The target is adenosylcobinamide kinase from Eubacteriales.

Target sequence: MKFVTGGAWQGKKRWVLSAMEGIQSFADGRDSSYEEAESRQAVLAFHEYILRMVQEGREEDEIIGFTAGIIEKNPDVVIIMDEIGYGIVPQDAQERRYREAAGRTGQFLAARAEEVYRVVAGIGQRIK

Starting antibody Fv, with heavy (HC) and light (LC) chains each numbered sequentially: VH: EVQLVQSGAEVKKPGSSVKVSCKASGGTFSNYAYSWVRQAPGQGLEWMGVINASDGITDYAQKFQGRVTITADESTSTAYMELSSLRSEDTAVYYCARDGNYYDELSLHYWGQGTLVTVSS VL: NFMLTQPHSVSESPGKTVTISCTRSSGSISNLIIQWYQQRPGSAPTTVIYRNSNRPSGVPDRFSGSIDSSSNSASLTISGLKTEDEADYYCQSFDSSLDELVFGGGTKLTVL

Structure prediction before any mutation:
Amino acid sequence: MKFVTGGAWQGKKRWVLSAMEGIQSFADGRDSSYEEAESRQAVLAFHEYILRMVQEGREEDEIIGFTAGIIEKNPDVVIIMDEIGYGIVPQDAQERRYREAAGRTGQFLAARAEEVYRVVAGIGQRIK
Amino acid sequence: EVQLVQSGAEVKKPGSSVKVSCKASGGTFSNYAYSWVRQAPGQGLEWMGVINASDGITDYAQKFQGRVTITADESTSTAYMELSSLRSEDTAVYYCARDGNYYDELSLHYWGQGTLVTVSS
Amino acid sequence: NFMLTQPHSVSESPGKTVTISCTRSSGSISNLIIQWYQQRPGSAPTTVIYRNSNRPSGVPDRFSGSIDSSSNSASLTISGLKTEDEADYYCQSFDSSLDELVFGGGTKLTVL
């Protein structure tokens, strides 16, 4: 699988569409079901799936298990996610849980991916 | 403190264009996206489009595609919305809005005061 | 793509509780991230709920947001209703099929 990360508003979707061929179907963590994430060629805004699972009360191991299940069902998936966990630590406990879960899941994705890209200002750089 | 200050009210003729400015302060301008939302008298909120200030990339609501142009000027920390081929139905208050923080990209957390644009013959 | 449908108006007495619904026309509300905005007459909107249930700093805890899968709707609940809560309220989400932010039609809250 391939993992594409970078800060919010860095043009990750557009870069993926220009840099990778044959991506015609997307799941989007902002409005798509969990089942769609398991079947589409690319998954946009994966950090929003993580947020959804945290708000549902799922533990980090369950979130990692879901993430692993996507890769198992679709080994060629492109997962696109914002870098969460940089900057000022949130005061709210749920936001801290989200930041921790997103950071752990990002590390898991980076470890499992065959290729990792970081996008800054619309420019993707391979880092794995 | 984040502030979005918009240009003043305008009166326009049908068929003309209007360009509304939105000056941002209280943060690094190029770290955020700036949306434009309008509200016709007595009507609801209508999203028009967004610009990502970091790369100038825009996304426009289908309804306004071809008539709206959103731009950003980093040197003045100002976003602009230009609407062309104005009709009476374009009479509305036009708001600029910015996202809240690093991971809250779907929320319009900070809003400008609004700019009334009146289109009349 | 989908629409967010709100009641046109709701009313309730001071001190009571009101609930404003936001129903998704197609697809599951449980997949959405819902914001709620308050707009007093002559003013810009302000955020009262973001990411389904979070309150920005300064918003009283009598404002709450929730998701109800069975009715396919989000709800804004205002308890201990005050006359200052009289305003228009909008729900908002994102439609990935259009790459657009989507607002509900708005609900006028009257406090009588």
């Amino acid at each position: 699988m391939k993992f594409v990360t970078g800060g919010a508003w860095q043009g990750k979707k557009r870069w993926v569409l220009s840099a990778m061929e044959g991506i015609q179907s997307f799941a989007d963590g902002r409005d798509s079901s969990y089942e769609e994430a398991e079947s589409r060629q690319a998954v946009l805004a994966f950090h929003e799936y993580i947020l959804r699972m945290v708000q549902e009360g799922r533990e980090e191991d369950e979130i990692i298990g879901f993430t692993a299940g996507i890769i198992e069902k679709n080994p060629d998936v492109v997962i696109i996610m914002d870098e969460i966990g940089y900057g000022i630590v949130p005061q709210d406990a749920q936001e801290r849980r989200y930041r921790e879960a997103a950071g752990r899941t990002g590390q898991f994705l980076a470890a499992r991916a065959e290729e990792v890209y970081r996008v800054v200002a619309g420019i993707g750089q391979r880092i794995k | 403190e984040v502030q979005l200050v918009q240009s003043g009210a305008e009166v326009k003729k049908p068929g003309s264009s209007v360009k509304v400015s939105c000056k941002a302060s209280g943060g690094t301008f190029s770290n955020y996206a700036y949306s434009w939302v309008r509200q016709a008298p007595g009507q609801g909120l209508e999203w028009m489009g967004v610009i990502n200030a970091s790369d100038g990339i825009t996304d426009y609501a289908q309804k306004f595609q071809g008539r709206v142009t959103i731009t950003a000027d980093e040197s003045t920390s100002t976003a602009y919305m230009e609407l062309s081929s104005l009709r009476s139905e374009d009479t509305a208050v036009y708001y600029c809005a910015r996202d809240g923080n690093y991971y809250d990209e779907l929320s319009l957390h900070y809003w400008g005061q609004g700019t009334l644009v009146t289109v009349s013959s | 793509n989908f629409m967010l449908t709100q009641p046109h108006s709701v009313s309730e007495s001071p001190g009571k509780t009101v609930t404003i619904s936001c129903t998704r026309s197609s697809g599951s509300i449980s997949n959405l991230i819902i914001q709620w905005y308050q707009q007093r007459p002559g003013s810009a909107p302000t955020t009262v709920i973001y990411r389904n249930s979070n309150r920005p700093s300064g918003v009283p805890d009598r404002f709450s947001g929730s998701i109800d899968s069975s009715s396919n709707s989000a709800s804004l609940t205002i308890s201990g209703l005050k006359t200052e809560d009289e305003a228009d309220y909008y729900c908002q989400s994102f439609d990935s099929s259009l790459d657009e932010l989507v607002f509900g039609g708005g609900t006028k809250l009257t406090v009588l």

All structures and binding outcomes described here come from a model, and none has been measured.

## Mutant 1: HC 33 and LC 33

HC A33->P with LC I33->L is predicted to impair binding. In the starting design, HC A33 rests against target W9 and LC I33 against target E48. The mutant cannot be placed reliably, so there are no new contacts to explain the loss. The starting design remains the current lead.

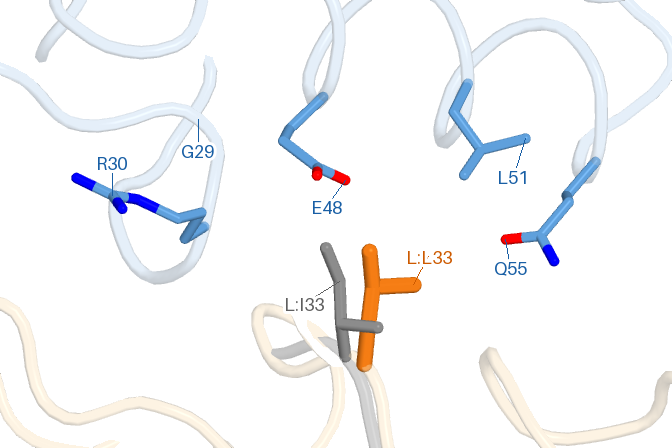
LC I33->L near target R30, E48 and L51, with the old side chain gray, the new one orange and target residues blue. In every panel, a dashed line is a polar contact in that particular model; the discussion ignores those that don't recur across predictions.

## Mutant 2: HC 102 and LC 31

With HC Y102->R and LC N31->I, the antibody is predicted to bind much more weakly. HC Y102 only grazes target A8 and Y86, whereas LC N31, in CDR-L1, lies along target D31, S32 and S33 and hydrogen-bonds to target R52. Isoleucine has no polar group to replace the amide, which may matter, but the mutant's pose is uncertain.

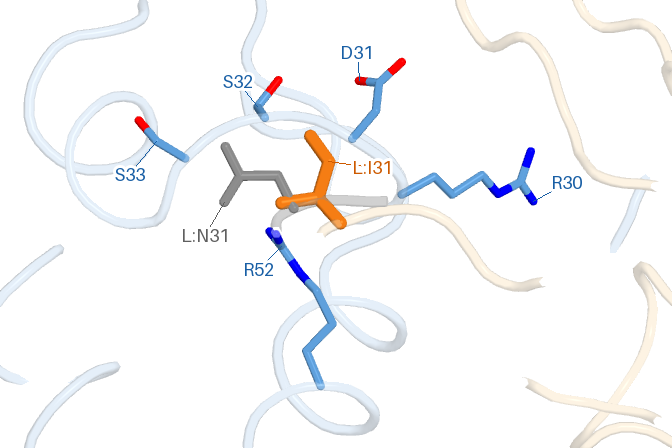
LC N31->I beside target D31, S32, S33 and R52.

## Mutant 3: HC 52 and LC 31

Combining HC N52->I with LC N31->R is predicted to destabilize the complex severely. No dependable pose emerges, but both original asparagines make hydrogen bonds: HC N52 to the backbone of target W9, and LC N31 to target R52. Perhaps LC 31 needs a small polar side chain, although neither replacement there is tested alone.

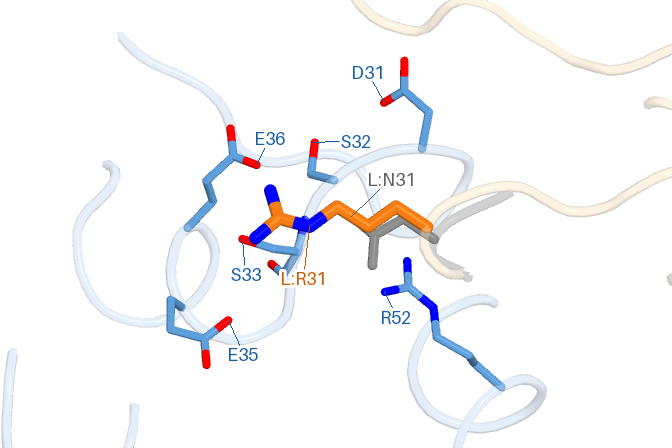
LC N31->R laid onto the earlier pose, near target D31, S33 and R52.

## Mutant 4: HC 101 and HC 102

After HC N101->S and HC Y102->E, both in CDR-H3, the modelled interface improves greatly. HC 101 has no steady target contact before or after. At HC 102, a loosely touching ring gives way to a glutamate that lies against target I84 and hydrogen-bonds to the backbone of target G85. Carboxylates are good partners for backbone NH groups, making this a plausible source of the gain, though the serine may also contribute.

Elsewhere, HC Y103 gains contact with target P90 and E95, and the HC T58 backbone bonds to target R14, while HC E105 leaves target W9. This mutant becomes the current lead.

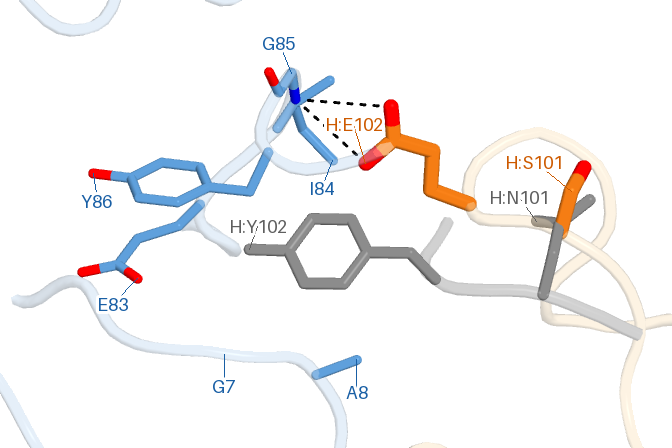
HC Y102->E and HC N101->S with target A8, I84, G85 and Y86.

## Mutant 5: HC 106

HC L106->D alone is predicted to impair binding badly. Both side chains touch target R30, so an acid might look attractive. However, the aspartate forms no salt bridge and sits close to target E48. Repulsion probably compounds the loss of leucine's nonpolar surface, a reminder to check every neighboring charge.

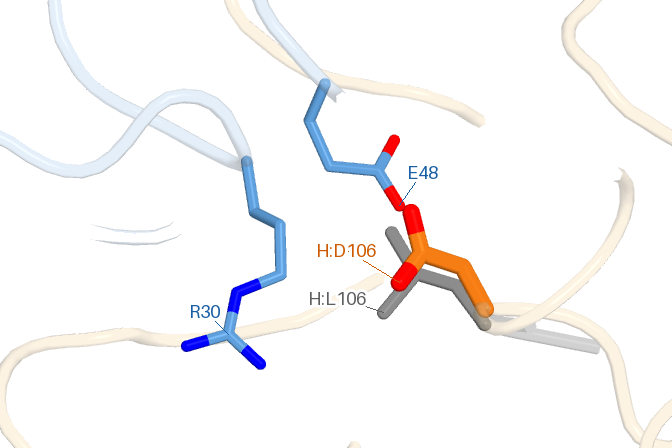
HC L106->D with target R30 and E48.

## Mutant 6: HC 99 and HC 102

The pair HC D99->G and HC E102->G is predicted to destabilize the complex greatly. In the current lead, HC D99 only brushes target W9, while HC E102 engages target I84 and G85. Neither glycine keeps a steady contact, and HC E105 loses its hydrogen bond to target H47. Two glycines may also make CDR-H3 too flexible.

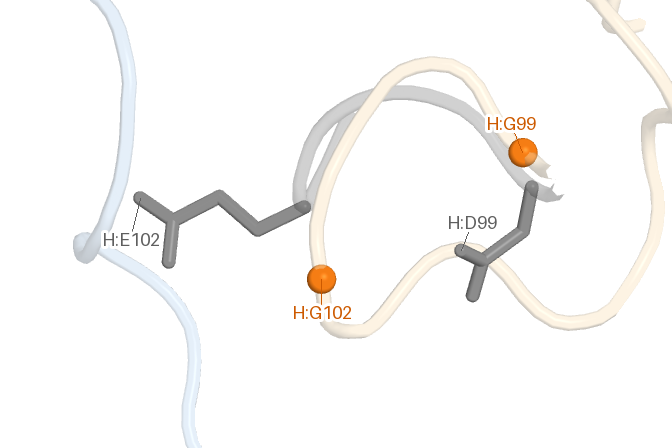
HC E102->G and HC D99->G, with the old binder laid onto the new pose and no target residue near enough to draw.

## Mutant 7: HC 103 and LC 32

A mutant carrying HC Y103->H and LC L32->T is predicted to bind more weakly. The tyrosine nestles against target P90, E95 and Y98, whereas histidine just skims target I84 and R99. Threonine likewise loosens the contact with target D31. Both smaller side chains seem to fill their sites poorly, and a new salt bridge from HC E105 to target R30 does not compensate.

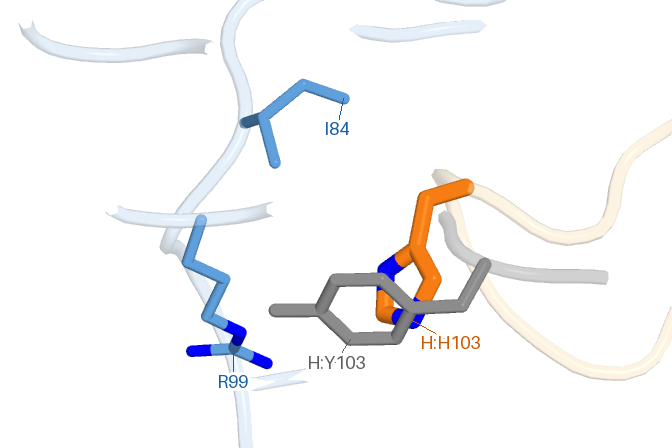
HC Y103->H near target I84 and R99, with the old binder laid onto the new pose.

## Mutant 8: HC 57 and HC 103

When HC I57->V accompanies HC Y103->N, the modelled interface deteriorates sharply. Valine settles against target R14, which isoleucine only grazes, but the HC T58 backbone loses its bond to that arginine. Asparagine, like histidine, gives up the contacts with target P90, E95 and Y98, again suggesting that this patch suits a large ring.

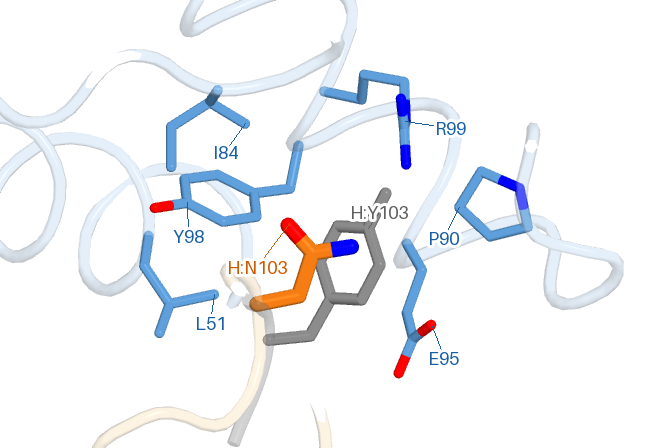
HC Y103->N among target I84, P90, E95, Y98 and R99.

## Mutant 9: HC 52 and HC 102

Together, HC N52->I and HC E102->V are predicted to impair binding. Isoleucine still touches target W9 but cannot bond to its backbone. Valine makes only glancing contacts around target I84 and loses the bond to target G85. At both sites a nonpolar group replaces a partner for the target backbone, which probably explains the cost.

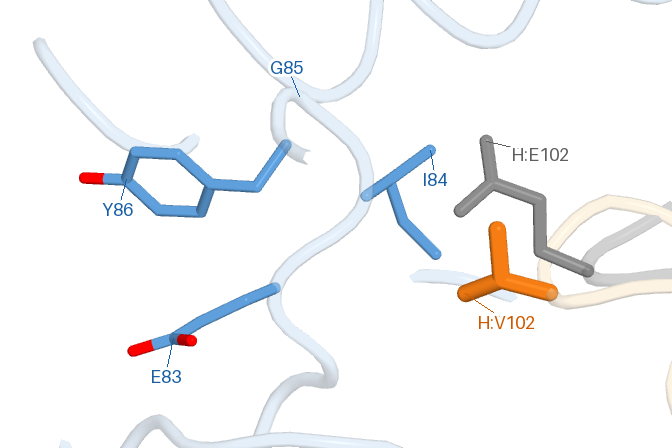
HC E102->V beside target E83, I84, G85 and Y86.

## Mutant 10: HC 57

HC I57->G, in CDR-H2, is predicted to stabilize the complex. Both residues touch the target only lightly, around Q10 and A121, so the benefit seems indirect. HC D59 gains a salt bridge to target R14, and both it and LC F94 now meet target W9. Some packing is lost, including that of HC N52 against target W9. Removing the branched side chain may let the loop settle differently. This becomes the current lead.

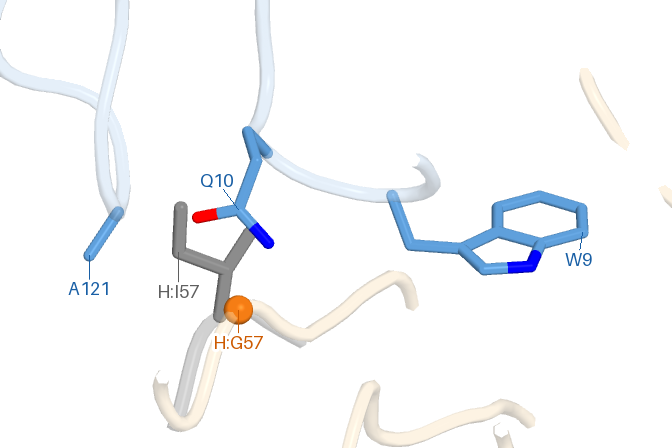
HC I57->G near target W9, Q10 and A121, with the old binder laid onto the new pose.

## Mutant 11: HC 55 and HC 105

With HC D55->E and HC E105->I, the Fv is predicted to bind more weakly. HC 55 trades a hydrogen bond to target Q10 for a salt bridge to target R118. Isoleucine at HC 105 removes a negative charge near target E48 and D82, but also the hydrogen bond to target H47. The lost bonds, including one from HC T58 to target R14, may outweigh the better charge pairing.

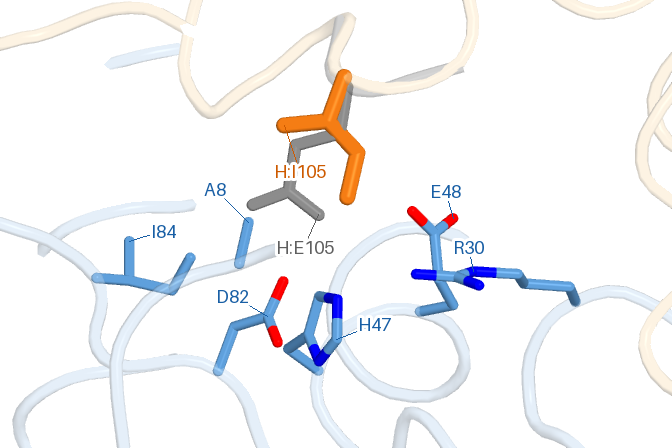
HC E105->I among target R30, H47, E48 and D82.

## Mutant 12: HC 101

The single substitution HC S101->M is predicted to impair binding severely. Neither residue contacts the target steadily, so direct contacts do not explain this. Farther away, HC D59 loses its salt bridge to target R14 and LC F94 parts from target W9. A larger side chain here may reshape CDR-H3 and shift the whole binder.

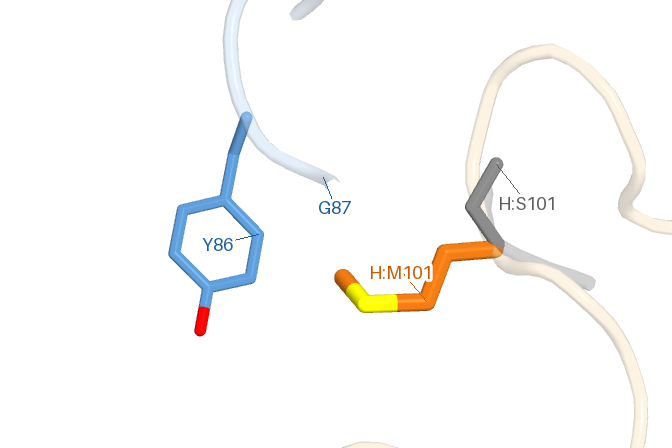
HC S101->M near target Y86 and G87, with the old binder laid onto the new pose.

## Mutant 13: HC 50 and HC 59

Introducing HC V50->R and HC D59->W is predicted to destabilize the complex strongly. Both original residues lie against target W9, and HC D59 also pairs with target R14. The mutant has no reliable pose, but two bulky replacements could crowd this site, and tryptophan cannot keep the salt bridge.

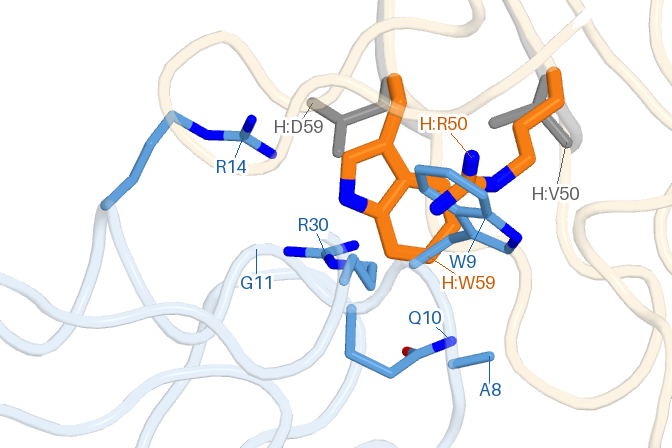
HC D59->W and HC V50->R laid onto the earlier pose, around target W9, R14 and R30.

## Mutant 14: HC 59 and LC 94

The mutant with HC D59->E and LC F94->V is predicted to bind more tightly. Glutamate preserves the contact with target W9 and the salt bridge to target R14, while valine keeps target R30 but lets go of W9. Elsewhere, HC Y103 gains a hydrogen bond to the backbone of target I88, LC I33 meets target R30, and LC R24 exchanges a backbone bond with target D31 for a salt bridge. The binder may simply seat better, though neither substitution can be credited alone. Both pass into the current lead.

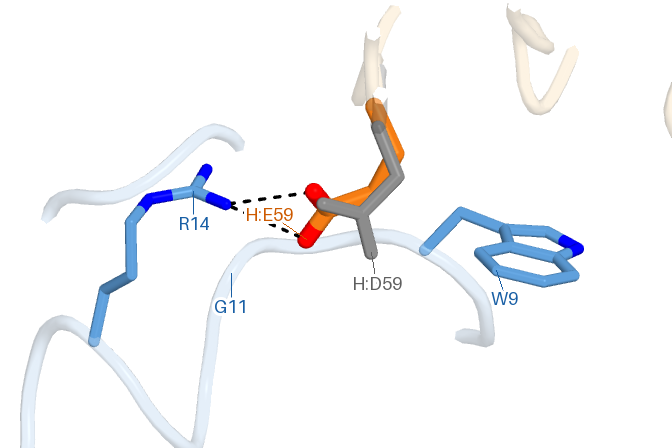
HC D59->E with target W9, G11 and R14.

## Mutant 15: HC 58 and HC 59

With HC T58->L and HC E59->Y, the modelled interface deteriorates greatly. In the current lead, HC T58 shares a backbone-to-backbone hydrogen bond with target W9, and HC E59 pairs with target R14. The mutant's placement is unresolved. As in mutant 13, an aromatic ring replaces the acid at HC 59, so losing that charge is a plausible common cause.

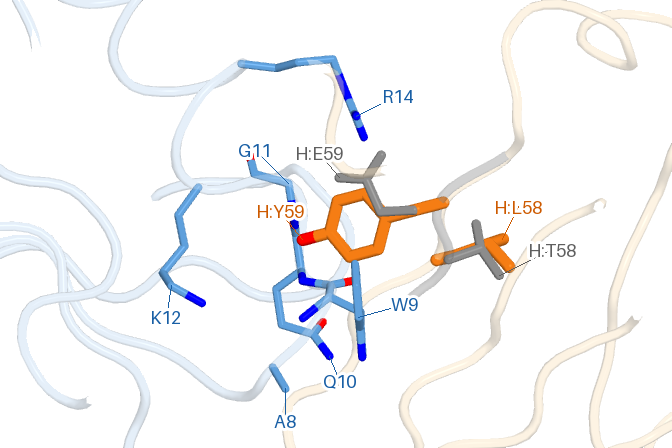
HC E59->Y and HC T58->L laid onto the earlier pose, near target W9, Q10 and R14.

## Mutant 16: LC 99

LC D99->T, in CDR-L3, is predicted to impair binding drastically. The aspartate forms a salt bridge with target R30 in the current lead, and with target K13 in the starting design. Although the mutant yields no trustworthy pose, this lone substitution suggests that a neutral hydroxyl cannot replace a negative charge near these basic residues.

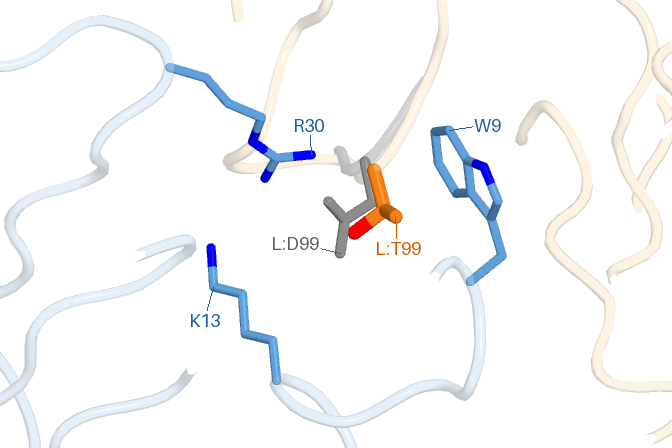
LC D99->T laid onto the earlier pose, with target W9, K13 and R30.

## Mutant 17: HC 103 and HC 105

HC Y103->R plus HC E105->Y is predicted to destabilize the complex. Arginine forms a salt bridge with target E95 and still touches target Y98, but gives up target I84, I88, P90 and R99. The new tyrosine leans on target A8 and W9 instead of bonding to target H47, and HC E102 loses its bond to target G85. The added charge pair apparently cannot repay these losses.

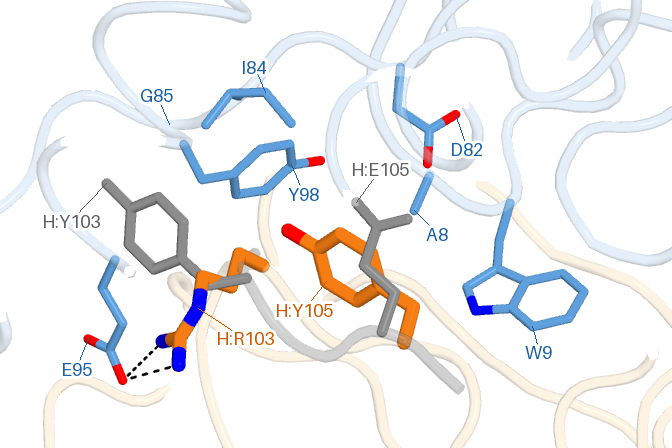
HC Y103->R and HC E105->Y with target A8, W9, E95 and Y98.

## What the predictions favor

The best design overall is mutant 14, which is predicted to bind much more tightly than the start. It carries HC I57->G, HC D59->E, HC N101->S, HC Y102->E and LC F94->V.

Final sequence: VH: EVQLVQSGAEVKKPGSSVKVSCKASGGTFSNYAYSWVRQAPGQGLEWMGVINASDGGTEYAQKFQGRVTITADESTSTAYMELSSLRSEDTAVYYCARDGSEYDELSLHYWGQGTLVTVSS VL: NFMLTQPHSVSESPGKTVTISCTRSSGSISNLIIQWYQQRPGSAPTTVIYRNSNRPSGVPDRFSGSIDSSSNSASLTISGLKTEDEADYYCQSVDSSLDELVFGGGTKLTVL

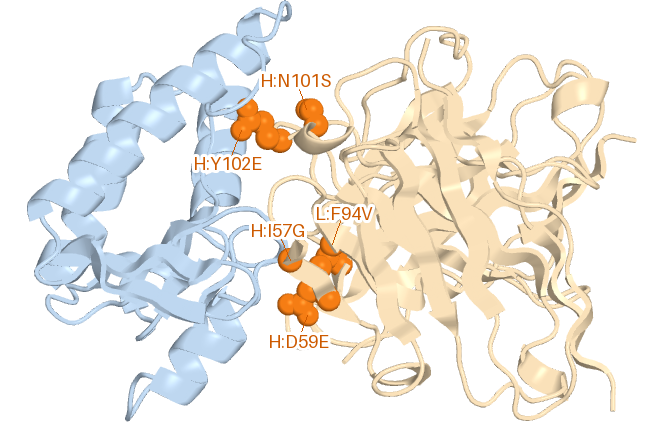
The final complex, with the target pale blue, the binder pale orange and side chains that differ from the start as orange spheres.

In CDR-H3, the predictions favor glutamate at HC 102 to bond with the backbone of target G85 and G87, and tyrosine at HC 103 to cover the patch around target P90, E95 and Y98. They also favor a hydrogen-bond partner for target H47 at HC 105, a small residue at HC 101 and nonpolar leucine at HC 106.

Around target W9 and R14, they favor compact valine at HC 50, polar asparagine at HC 52, glycine at HC 57 and an acid at HC 59. On the light chain, they favor an acid at LC 99 facing target R30 and asparagine at LC 31 facing target R52. The evidence is cleanest for HC 57, HC 101, HC 106 and LC 99, which are each changed alone.

The changes to avoid, by these predictions, are an acid at HC 106 beside target E48, extra bulk at HC 101, large replacements at HC 50 and HC 59, a smaller side chain at HC 103, and removal of the acids that meet target R14, R30 and the G85 backbone.